The target is a putative pre-16S rRNA nuclease from a Gammaproteobacteria bacterium. The site of interest spans helices, loops and a little strand, mixing acidic side chains with hydrophobic patches.

Target sequence: MKSRERILGFDFGTARIGIAVGNTITCTAQPLAVVASGTGGPDWPGIEKIIGQWNPRTLIVGLPISLCGDETPSSEKARRFARQLGNRTGLEVQLVDERLTTREATDIIARNTASGMNGRRNPPPVDSVAAQLILETYFEEFGDPACA

The starting design is an 89-residue helical minibinder: SAALRREVRRLARRIRYHVLRLMREAYDQGGDEEFSAFLSGAFGKAQEISNILANQEPSDEELRRYRAALEELFDELKAAAAEYRRRRQ

Predicted structure:
Amino acid sequence: MKSRERILGFDFGTARIGIAVGNTITCTAQPLAVVASGTGGPDWPGIEKIIGQWNPRTLIVGLPISLCGDETPSSEKARRFARQLGNRTGLEVQLVDERLTTREATDIIARNTASGMNGRRNPPPVDSVAAQLILETYFEEFGDPACA
Amino acid sequence: SAALRREVRRLARRIRYHVLRLMREAYDQGGDEEFSAFLSGAFGKAQEISNILANQEPSDEELRRYRAALEELFDELKAAAAEYRRRRQ
């Protein structure tokens, strides 16, 4: 039973959804996939196939916020996607606001986090890297103190 | 300090996140060579600082310099995004 170690992160967009996979033991994240989200809505069969392949314990959805710190129509759409995701999968879904990692109100816990990608690979799709950064935010905010 | 190191790391990640979403926006709207070049450079600068923090132990003086550079970069990103969006109107 290894699904307790895996989570999936989602960067929702109206044209595409980026997906990343995280390991809660090592607190690392890697880009995984990009699926369509066009006129017909999210590619739910594609998403459900990936979830079936990875058997994650928790799903993380990024909440996009404007450069000025305001919620936008994109934020509302991401919230809707998260609700749909939870309803379809029955898995726990958490929203992650990228601003949470900049609050001094977080505590003074000193931690080390290491994550590196060798520059020899072709760059992963932009959307899946955005999902990776969402998972890294999640680990820093909500992960094991050893992860920070 | 560990708190300052965390602050700089988070700011660099925040910049990279916003750059990636802006790249998506520009791509979806047909692309913009000048804006895409700026975004690529901004991502690279923020990534470089993140790599330094992952592999080294900068002094607090160095960390304050990185923070200042990232704050300036974030202001530049806001201005570039605003200009790009004005051009699209």
């Amino acid at each position: 039973m290894k699904s307790r170690e895996r989570i999936l992160g989602f960067d929702f967009g109206t044209a595409r959804i980026g997906i990343a996979v995280g390991n809660t033991i090592t607190c690392t994240a890697q880009p995984l996939a990009v699926v369509a989200s066009g006129t017909g809505g999210p590619d739910w069969p594609g998403i459900e196939k990936i979830i079936g392949q990875w058997n994650p314990r928790t799903l993380i959805v990024g909440l996009p916020i404007s450069l000025c710190g305001d919620e936008t129509p994109s934020s509302e759409k991401a919230r809707r996607f998260a609700r749909q995701l939870g309803n379809r999968t029955g898995l726990e879904v958490q929203l992650v606001d990228e601003r949470l990692t900049t609050r001094e109100a977080t505590d003074i816990i000193a931690r080390n986090t290491a994550s590196g990608m060798n520059g020899r690979r072709n760059p992963p799709p932009v959307d899946s890297v955005a999902a990776q950064l969402i998972l890294e935010t999640y680990f820093e905010e909500f992960g094991d103190p050893a992860c920070a | 300090s560990a708190a300052l190191r965390r602050e700089v790391r988070r700011l660099a990640r925040r910049i990279r996140y916003h750059v990636l979403r802006l790249m998506r926006e520009a791509y979806d709207q047909g692309g913009d060579e000048e804006f895409s070049a700026f975004l690529s450079g901004a991502f690279g600068k923020a990534q470089e600082i993140s790599n330094i923090l992952a592999n080294q132990e900068p002094s607090d003086e160095e960390l304050r310099r990185y923070r200042a550079a990232l704050e300036e970069l974030f202001d530049e990103l806001k201005a570039a995004a605003a200009e790009y969006r004005r051009r699209r109107q």

Nothing here is measured in a lab: the structures are predicted, and each effect is judged by the prediction model's score for the interface.

At the start, the binder's first helix supplies most of the contacts, and its third helix rests against the target's Leu67. Each new design is made from the best one so far, called the incumbent.

What do F74Y and L77E do in the third helix? They are predicted to diminish binding. The binder's Phe74 and Leu77 both lie against target Leu67, and the model cannot confidently place the variant. Adding a hydroxyl and a charge may spoil this hydrophobic contact.

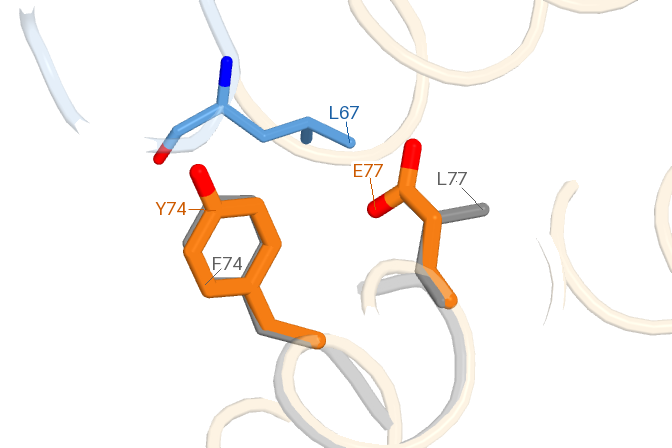
F74Y and L77E near target Leu67, laid onto the incumbent's pose, with old side chains in gray, new ones in orange and target residues in blue. Throughout, dashed lines are the polar contacts of just the one model drawn; a bond that most other predictions lack is treated as absent in the text.

How about R6L and H18Y in the first helix, with A54Q in the second? This design is inferior by the score. Of the three binder residues, only His18 is well engaged, touching target Leu67 and hydrogen bonding to Glu98. Tyrosine may be too large there, though there is no reliable pose to check.

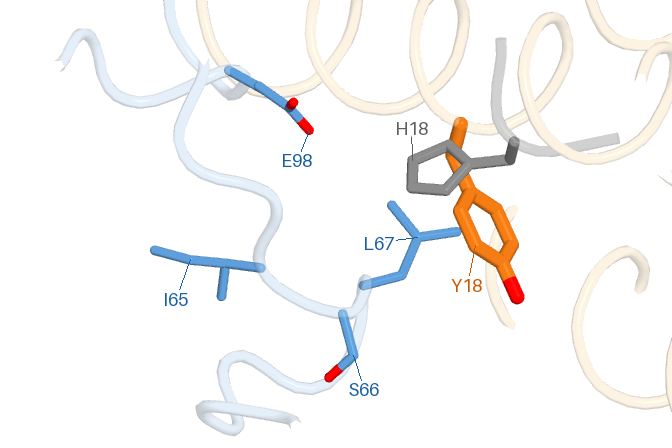
H18Y with target Ile65, Ser66, Leu67 and Glu98.

What if R6L and H18Y are made without A54Q? The pair is also expected to give a weaker binder, again with an uncertain placement. The loss therefore does not require A54Q. Binder Arg6 only grazes target Glu140, so replacing His18 seems the likelier cause.

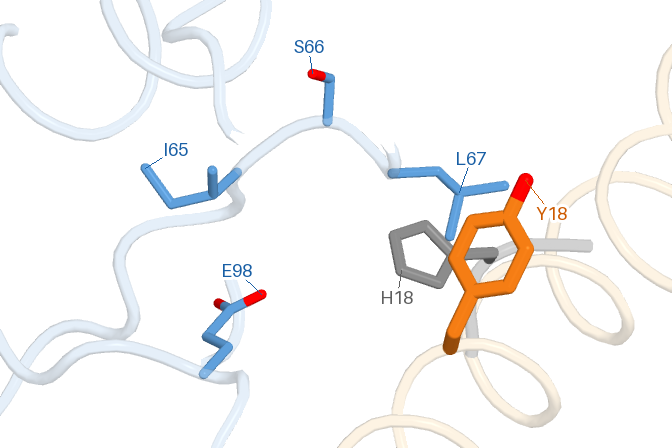
H18Y beside the target's Ile65 to Leu67 stretch and Glu98.

How do R6E and R24Q, toward opposite ends of the first helix, fare? They are predicted to diminish binding. Binder Arg24 forms salt bridges with target Asp11 and Asp127, which neutral glutamine cannot do, while Glu6 could put a negative charge near target Glu140. Either might explain why no convincing complex emerges.

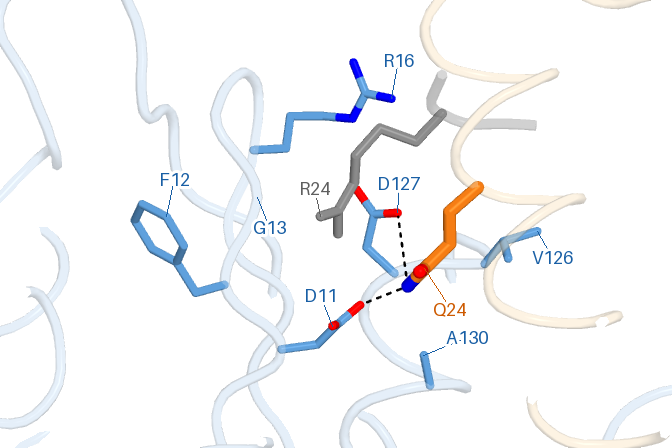
R24Q among target Asp11, Phe12, Arg16 and Asp127.

What comes of combining R10Q, H18N and L77R? The design is expected to be a weaker binder. It alters three contacts at once: binder Arg10's salt bridge to target Glu140, His18's hydrogen bond to target Glu98, and Leu77's hydrophobic contact with target Leu67. Its pose is uncertain, and the effects cannot be separated.

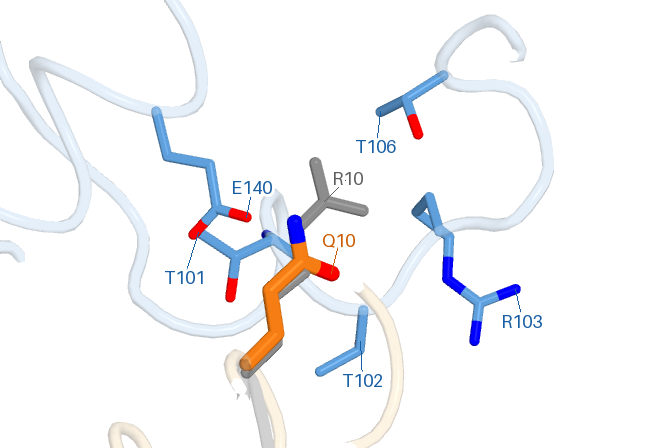
R10Q laid onto the incumbent's pose, near target Thr101 and Glu140.

And R9N, R13M and H18Y, all along the first helix? Together they are inferior by the score. Binder Arg9 and Arg13 both pair with target Glu140, and Arg13 also hydrogen bonds to Thr137. Neutral replacements give up that charge pairing, but H18Y could contribute too, and the model offers no dependable arrangement to inspect.

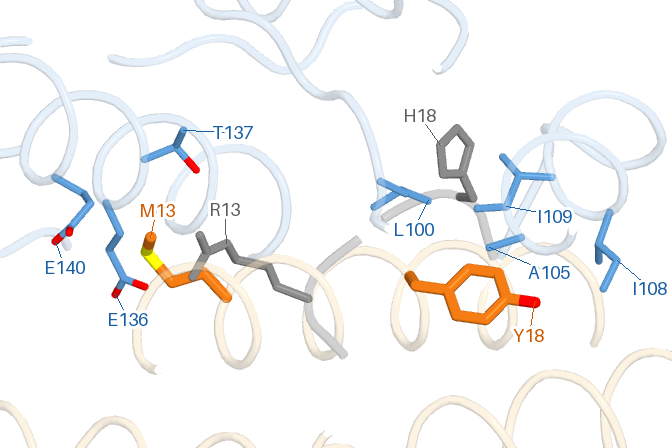
R13M and H18Y with target Glu136, Thr137 and Glu140.

What happens with two phenylalanines in the middle of that helix, R16F and L20F? They are predicted to diminish binding. The binder's Arg16 leans on target Leu133, and its Leu20 sits against Val126, Val129 and Ala130. The variant has no trustworthy pose, but this patch, although hydrophobic, may lack room for the rings.

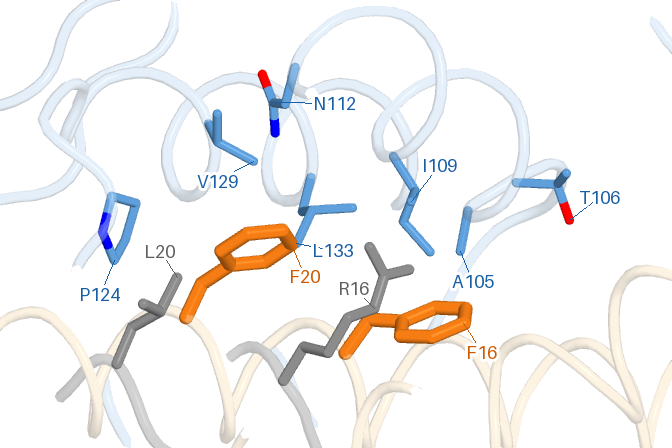
R16F and L20F with target Ile109, Val129 and Leu133.

Where do R6H, R9G and R14Q lead? To a design expected to be a weaker binder. They remove the charges behind two salt bridges, binder Arg9 to target Glu140 and binder Arg14 to target Glu98, and glycine tends to destabilize helices. With the placement unresolved, the cause stays open.

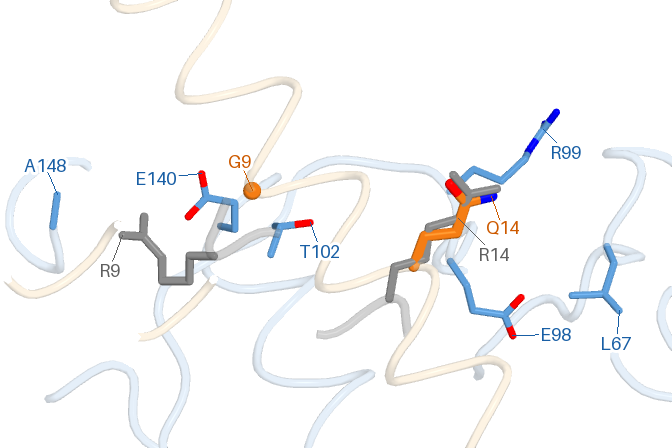
R14Q and R9G with target Leu67, Glu98 and Glu140.

What about R9F, R10K and R14L? This combination is inferior by the score. All three binder arginines form salt bridges, to target Glu140 or Glu98, and only position 10 keeps its charge. Leucine also cannot offer Glu98 a side-chain hydrogen bond, which may matter, though the model cannot settle on a complex.

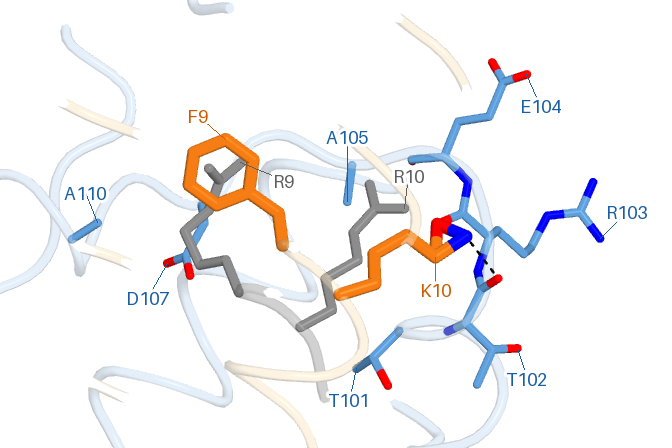
R10K and R9F with target Thr101, Glu104, Ala105 and Asp107.

How does the first helix take L20A and Y27R? The pair is predicted to boost binding, and the design becomes the incumbent. Binder Tyr27 only brushes target Arg16, whereas Arg27 forms a salt bridge with Asp127, despite lying near that positive Arg16. The smaller Ala20 keeps target Val129 and Ala130 but gives up Val126.

The pose also shifts: binder Tyr17 reaches target Leu133, binder Phe43 reaches Val129, and binder Arg24 loses its bridge to Asp127. The gain could come from the new charge, the reduced bulk or both.

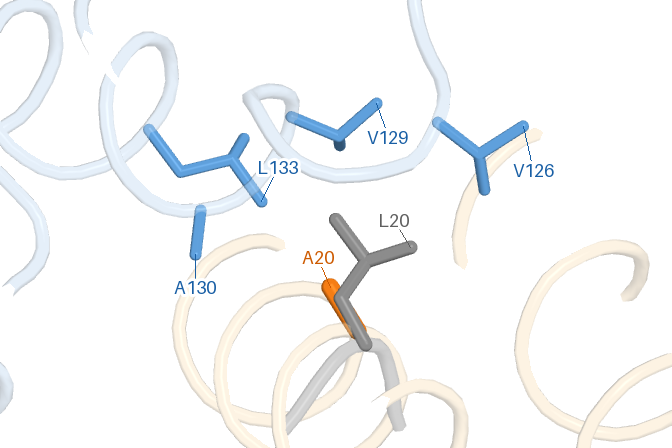
L20A against target Val126, Val129, Ala130 and Leu133.

What do R24T, D28W and F43Y make of this incumbent? The result is expected to be a weaker binder. Binder position 24 trades a salt bridge with target Asp11 for a hydrogen bond to Asp127, and position 28 trades a salt bridge with target Arg16 for simple packing. Tyr43, on the second helix, still meets target Val129, so the lost charge pairs are the likelier explanation.

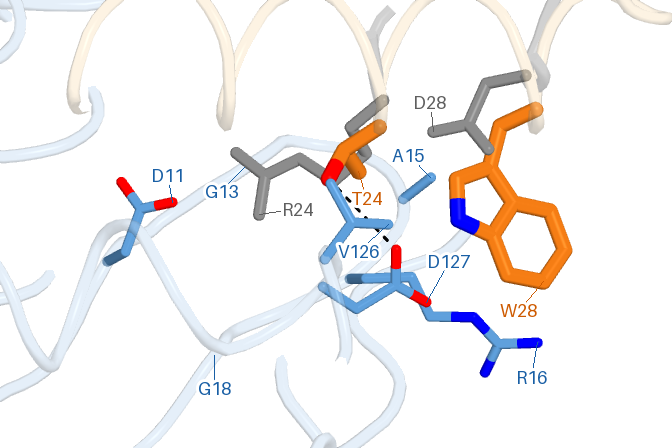
R24T and D28W near target Asp11, Arg16 and Asp127.

What if R6T and R9K accompany the reversal A20L? That design is inferior by the score. Binder Leu20 regains target Val126 and Arg24 regains Asp127, but Phe43 leaves Val129. Meanwhile, Thr6 touches target Ala105, and Lys9 fails to keep the salt bridge to Glu140. This fits a preference for a small residue at position 20 without proving it.

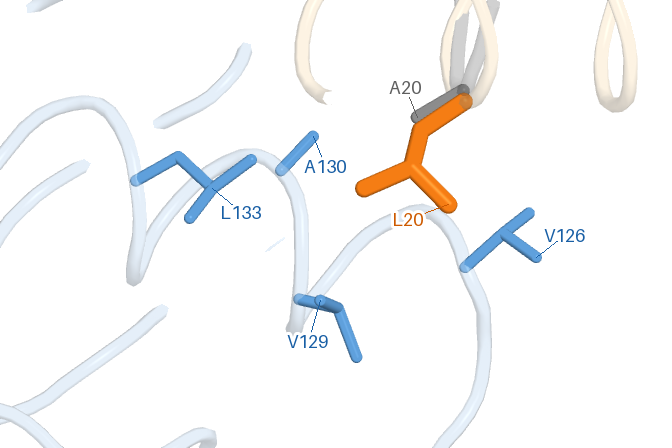
A20L facing target Val126, Val129, Ala130 and Leu133.

How do R9F and R14S work together? They are predicted to boost binding, and both are carried forward. Binder position 9 exchanges its salt bridge to target Glu140 for hydrophobic contact with Ile109, while Ser14 holds target Glu98 by a hydrogen bond in place of a salt bridge. Elsewhere, binder Arg24 recovers target Asp127 and Phe43 meets Met117, though Arg13 loses Leu133 and Ala20 loses Val129. R9F also appears in an earlier, inferior design, so its context seems to matter.

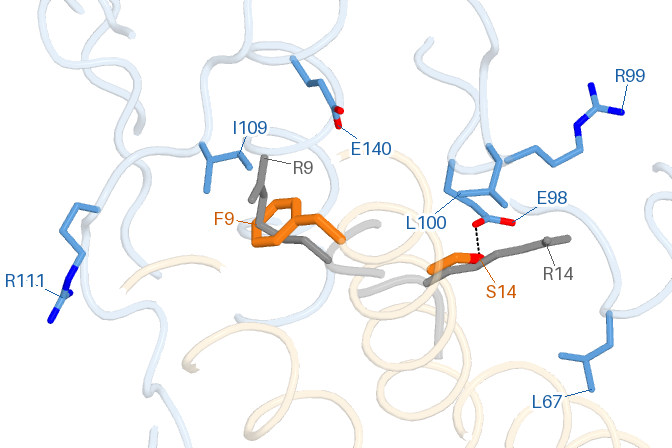
R9F and R14S with target Glu98, Ile109 and Glu140.

What is the effect of F9L and Y17S? The design is expected to be a far weaker binder. In the incumbent, Phe9 touches target Ile109, and Tyr17 nestles among target Glu98, Ala130, Leu133 and Ile134. Serine cannot fill that central space, which plausibly explains why the model no longer places the binder with confidence, although F9L may share the blame.

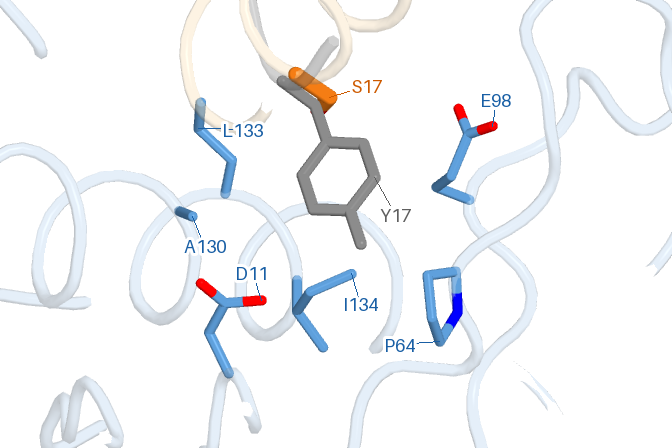
Y17S laid onto the incumbent's pose, among target Glu98, Ala130, Leu133 and Ile134.

What follows from R27H, plus N55Q on the second helix? The design is about level by the score, and the incumbent stays. Binder His27 lacks the bridge to target Asp127 and hardly reaches target Arg16, while position 55 has no lasting contact either way. The pose shifts, adding packing on target Leu133 and Val129 but costing binder Arg24 its Asp127 bridge. Gains and losses may cancel, helped by less repulsion from target Arg16.

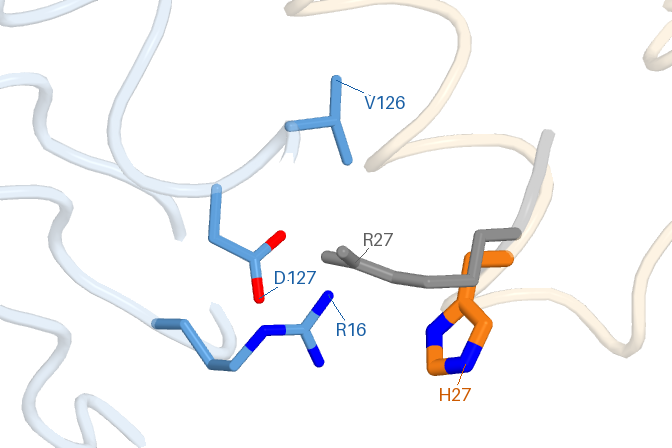
R27H near target Arg16, Val126 and Asp127.

What does R24K do on its own? It is predicted to boost binding greatly, giving a new incumbent. Binder Lys24 keeps the salt bridges to target Asp11 and Asp127 and also packs against Asp127. Arg24's hydrogen bonds to the backbone of target Asp11 and Phe12 disappear, and binder Arg21 picks up the one to Phe12. The credit belongs to this single change, perhaps because lysine's compact tip fits between the acids and leaves room for Arg21.

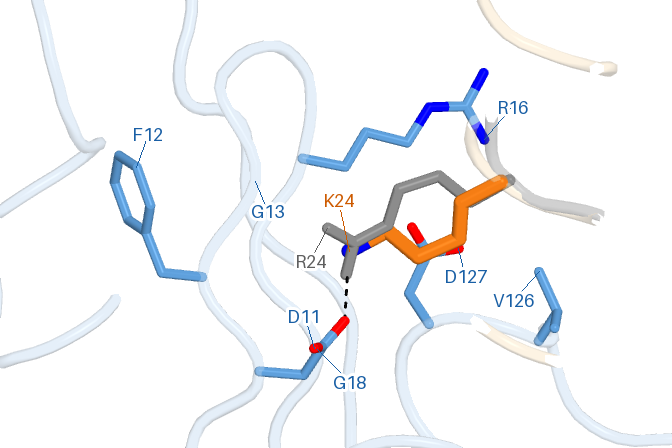
R24K with target Asp11, Phe12 and Asp127.

How does the trio R13N, L22F and R27G perform? It is far inferior by the score. Binder Asn13 touches target Thr101 in place of arginine's network with Glu136, Thr137 and Glu140. Gly27 makes no stable contact, and in the shifted pose binder Lys24 loses its bridge to target Asp127 as well. Phe22 does gain contact with target Leu67, apparently too little to offset losses at both acidic patches.

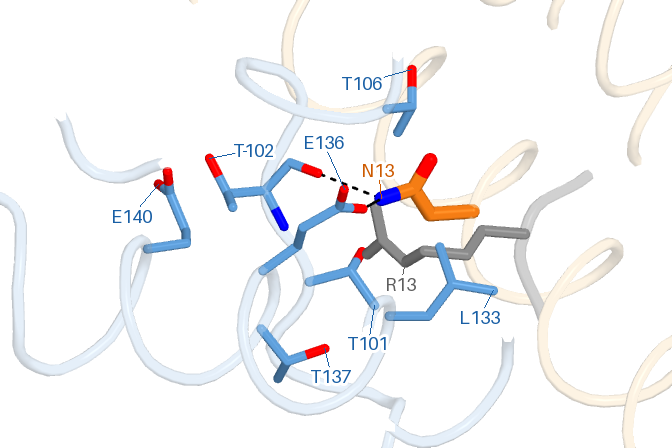
R13N with target Thr101, Glu136, Thr137 and Glu140.

What about Q29G at the end of the first helix, with E33P and E48R in the second? This design is expected to be a stronger binder, and it takes over as the incumbent. None of these positions steadily touches the target before or after, and elsewhere contacts are only lost, so the contacts do not explain the gain. Glycine and proline might favor the turn between helices, or the added net positive charge might suit the acidic site.

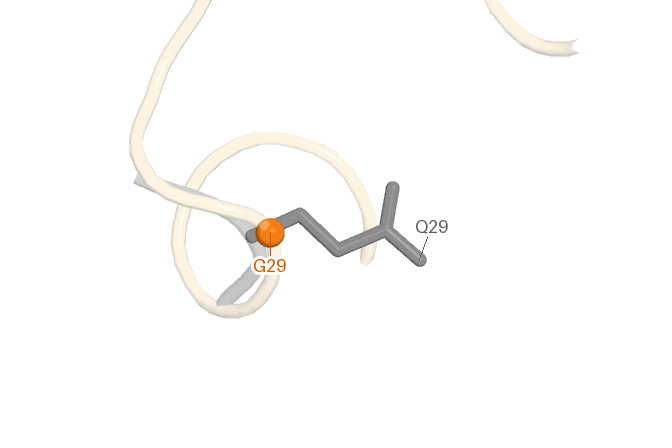
Q29G, with no target residue close enough to be drawn.

What do L22V and R27E bring to the first helix? They are predicted to diminish binding sharply. Binder Glu27 gains a salt bridge to target Arg16 but puts a negative charge beside Asp127, arginine's former partner. Val22 loses only a faint contact with target Leu67, making the charge reversal the likelier cause, though it is not tested alone.

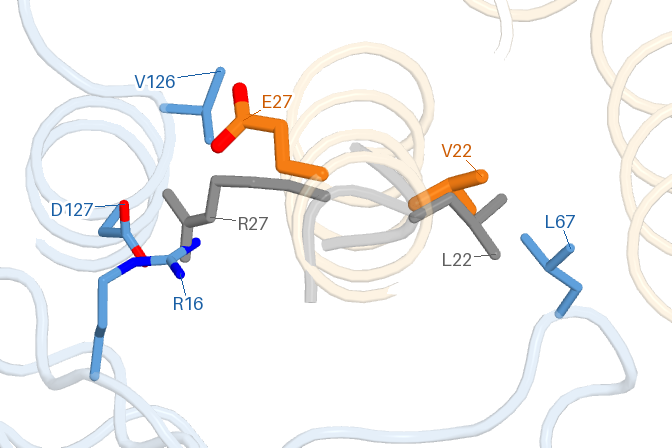
R27E and L22V with target Arg16, Leu67, Val126 and Asp127.

The best design overall carries R9F, R14S, L20A, R24K, Y27R, Q29G, E33P and E48R. It is far superior to the start by the score, and its interface is confidently predicted.

Final sequence: SAALRREVFRLARSIRYHVARLMKEARDGGGDPEFSAFLSGAFGKAQRISNILANQEPSDEELRRYRAALEELFDELKAAAAEYRRRRQ

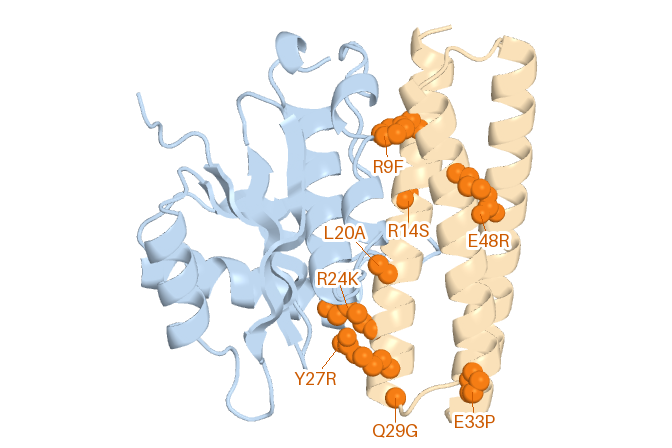
The final complex, with the target in pale blue, the binder in pale orange and side chains that differ from the start as orange spheres.

For this target, the predictions favor a long helix that brings positive charge to two acidic patches. Binder Arg10 and Arg13 meet the patch around target Glu140, while Arg21, Lys24 and Arg27 meet the one formed by Asp11 and Asp127. Lysine over arginine at position 24 is the clearest preference, since the others come from combined changes. At position 27, histidine also appears tolerable.

Between those patches, the favored binder has a large aromatic at position 17 against target Leu133 and Ile134, a small residue at 20 against Ala130, and hydrogen bonding side chains at 14 and 18 for Glu98. Hydrophobic contacts complete the interface: binder Phe9 on target Ile109, Phe43 on Val129, and Phe74 and Leu77 on Leu67.

The predictions argue against designs that neutralize binder positions 10, 13 or 24, shrink Tyr17, replace His18 with tyrosine or asparagine, enlarge position 20, put glycine or glutamate at 27, or place a charge at 77.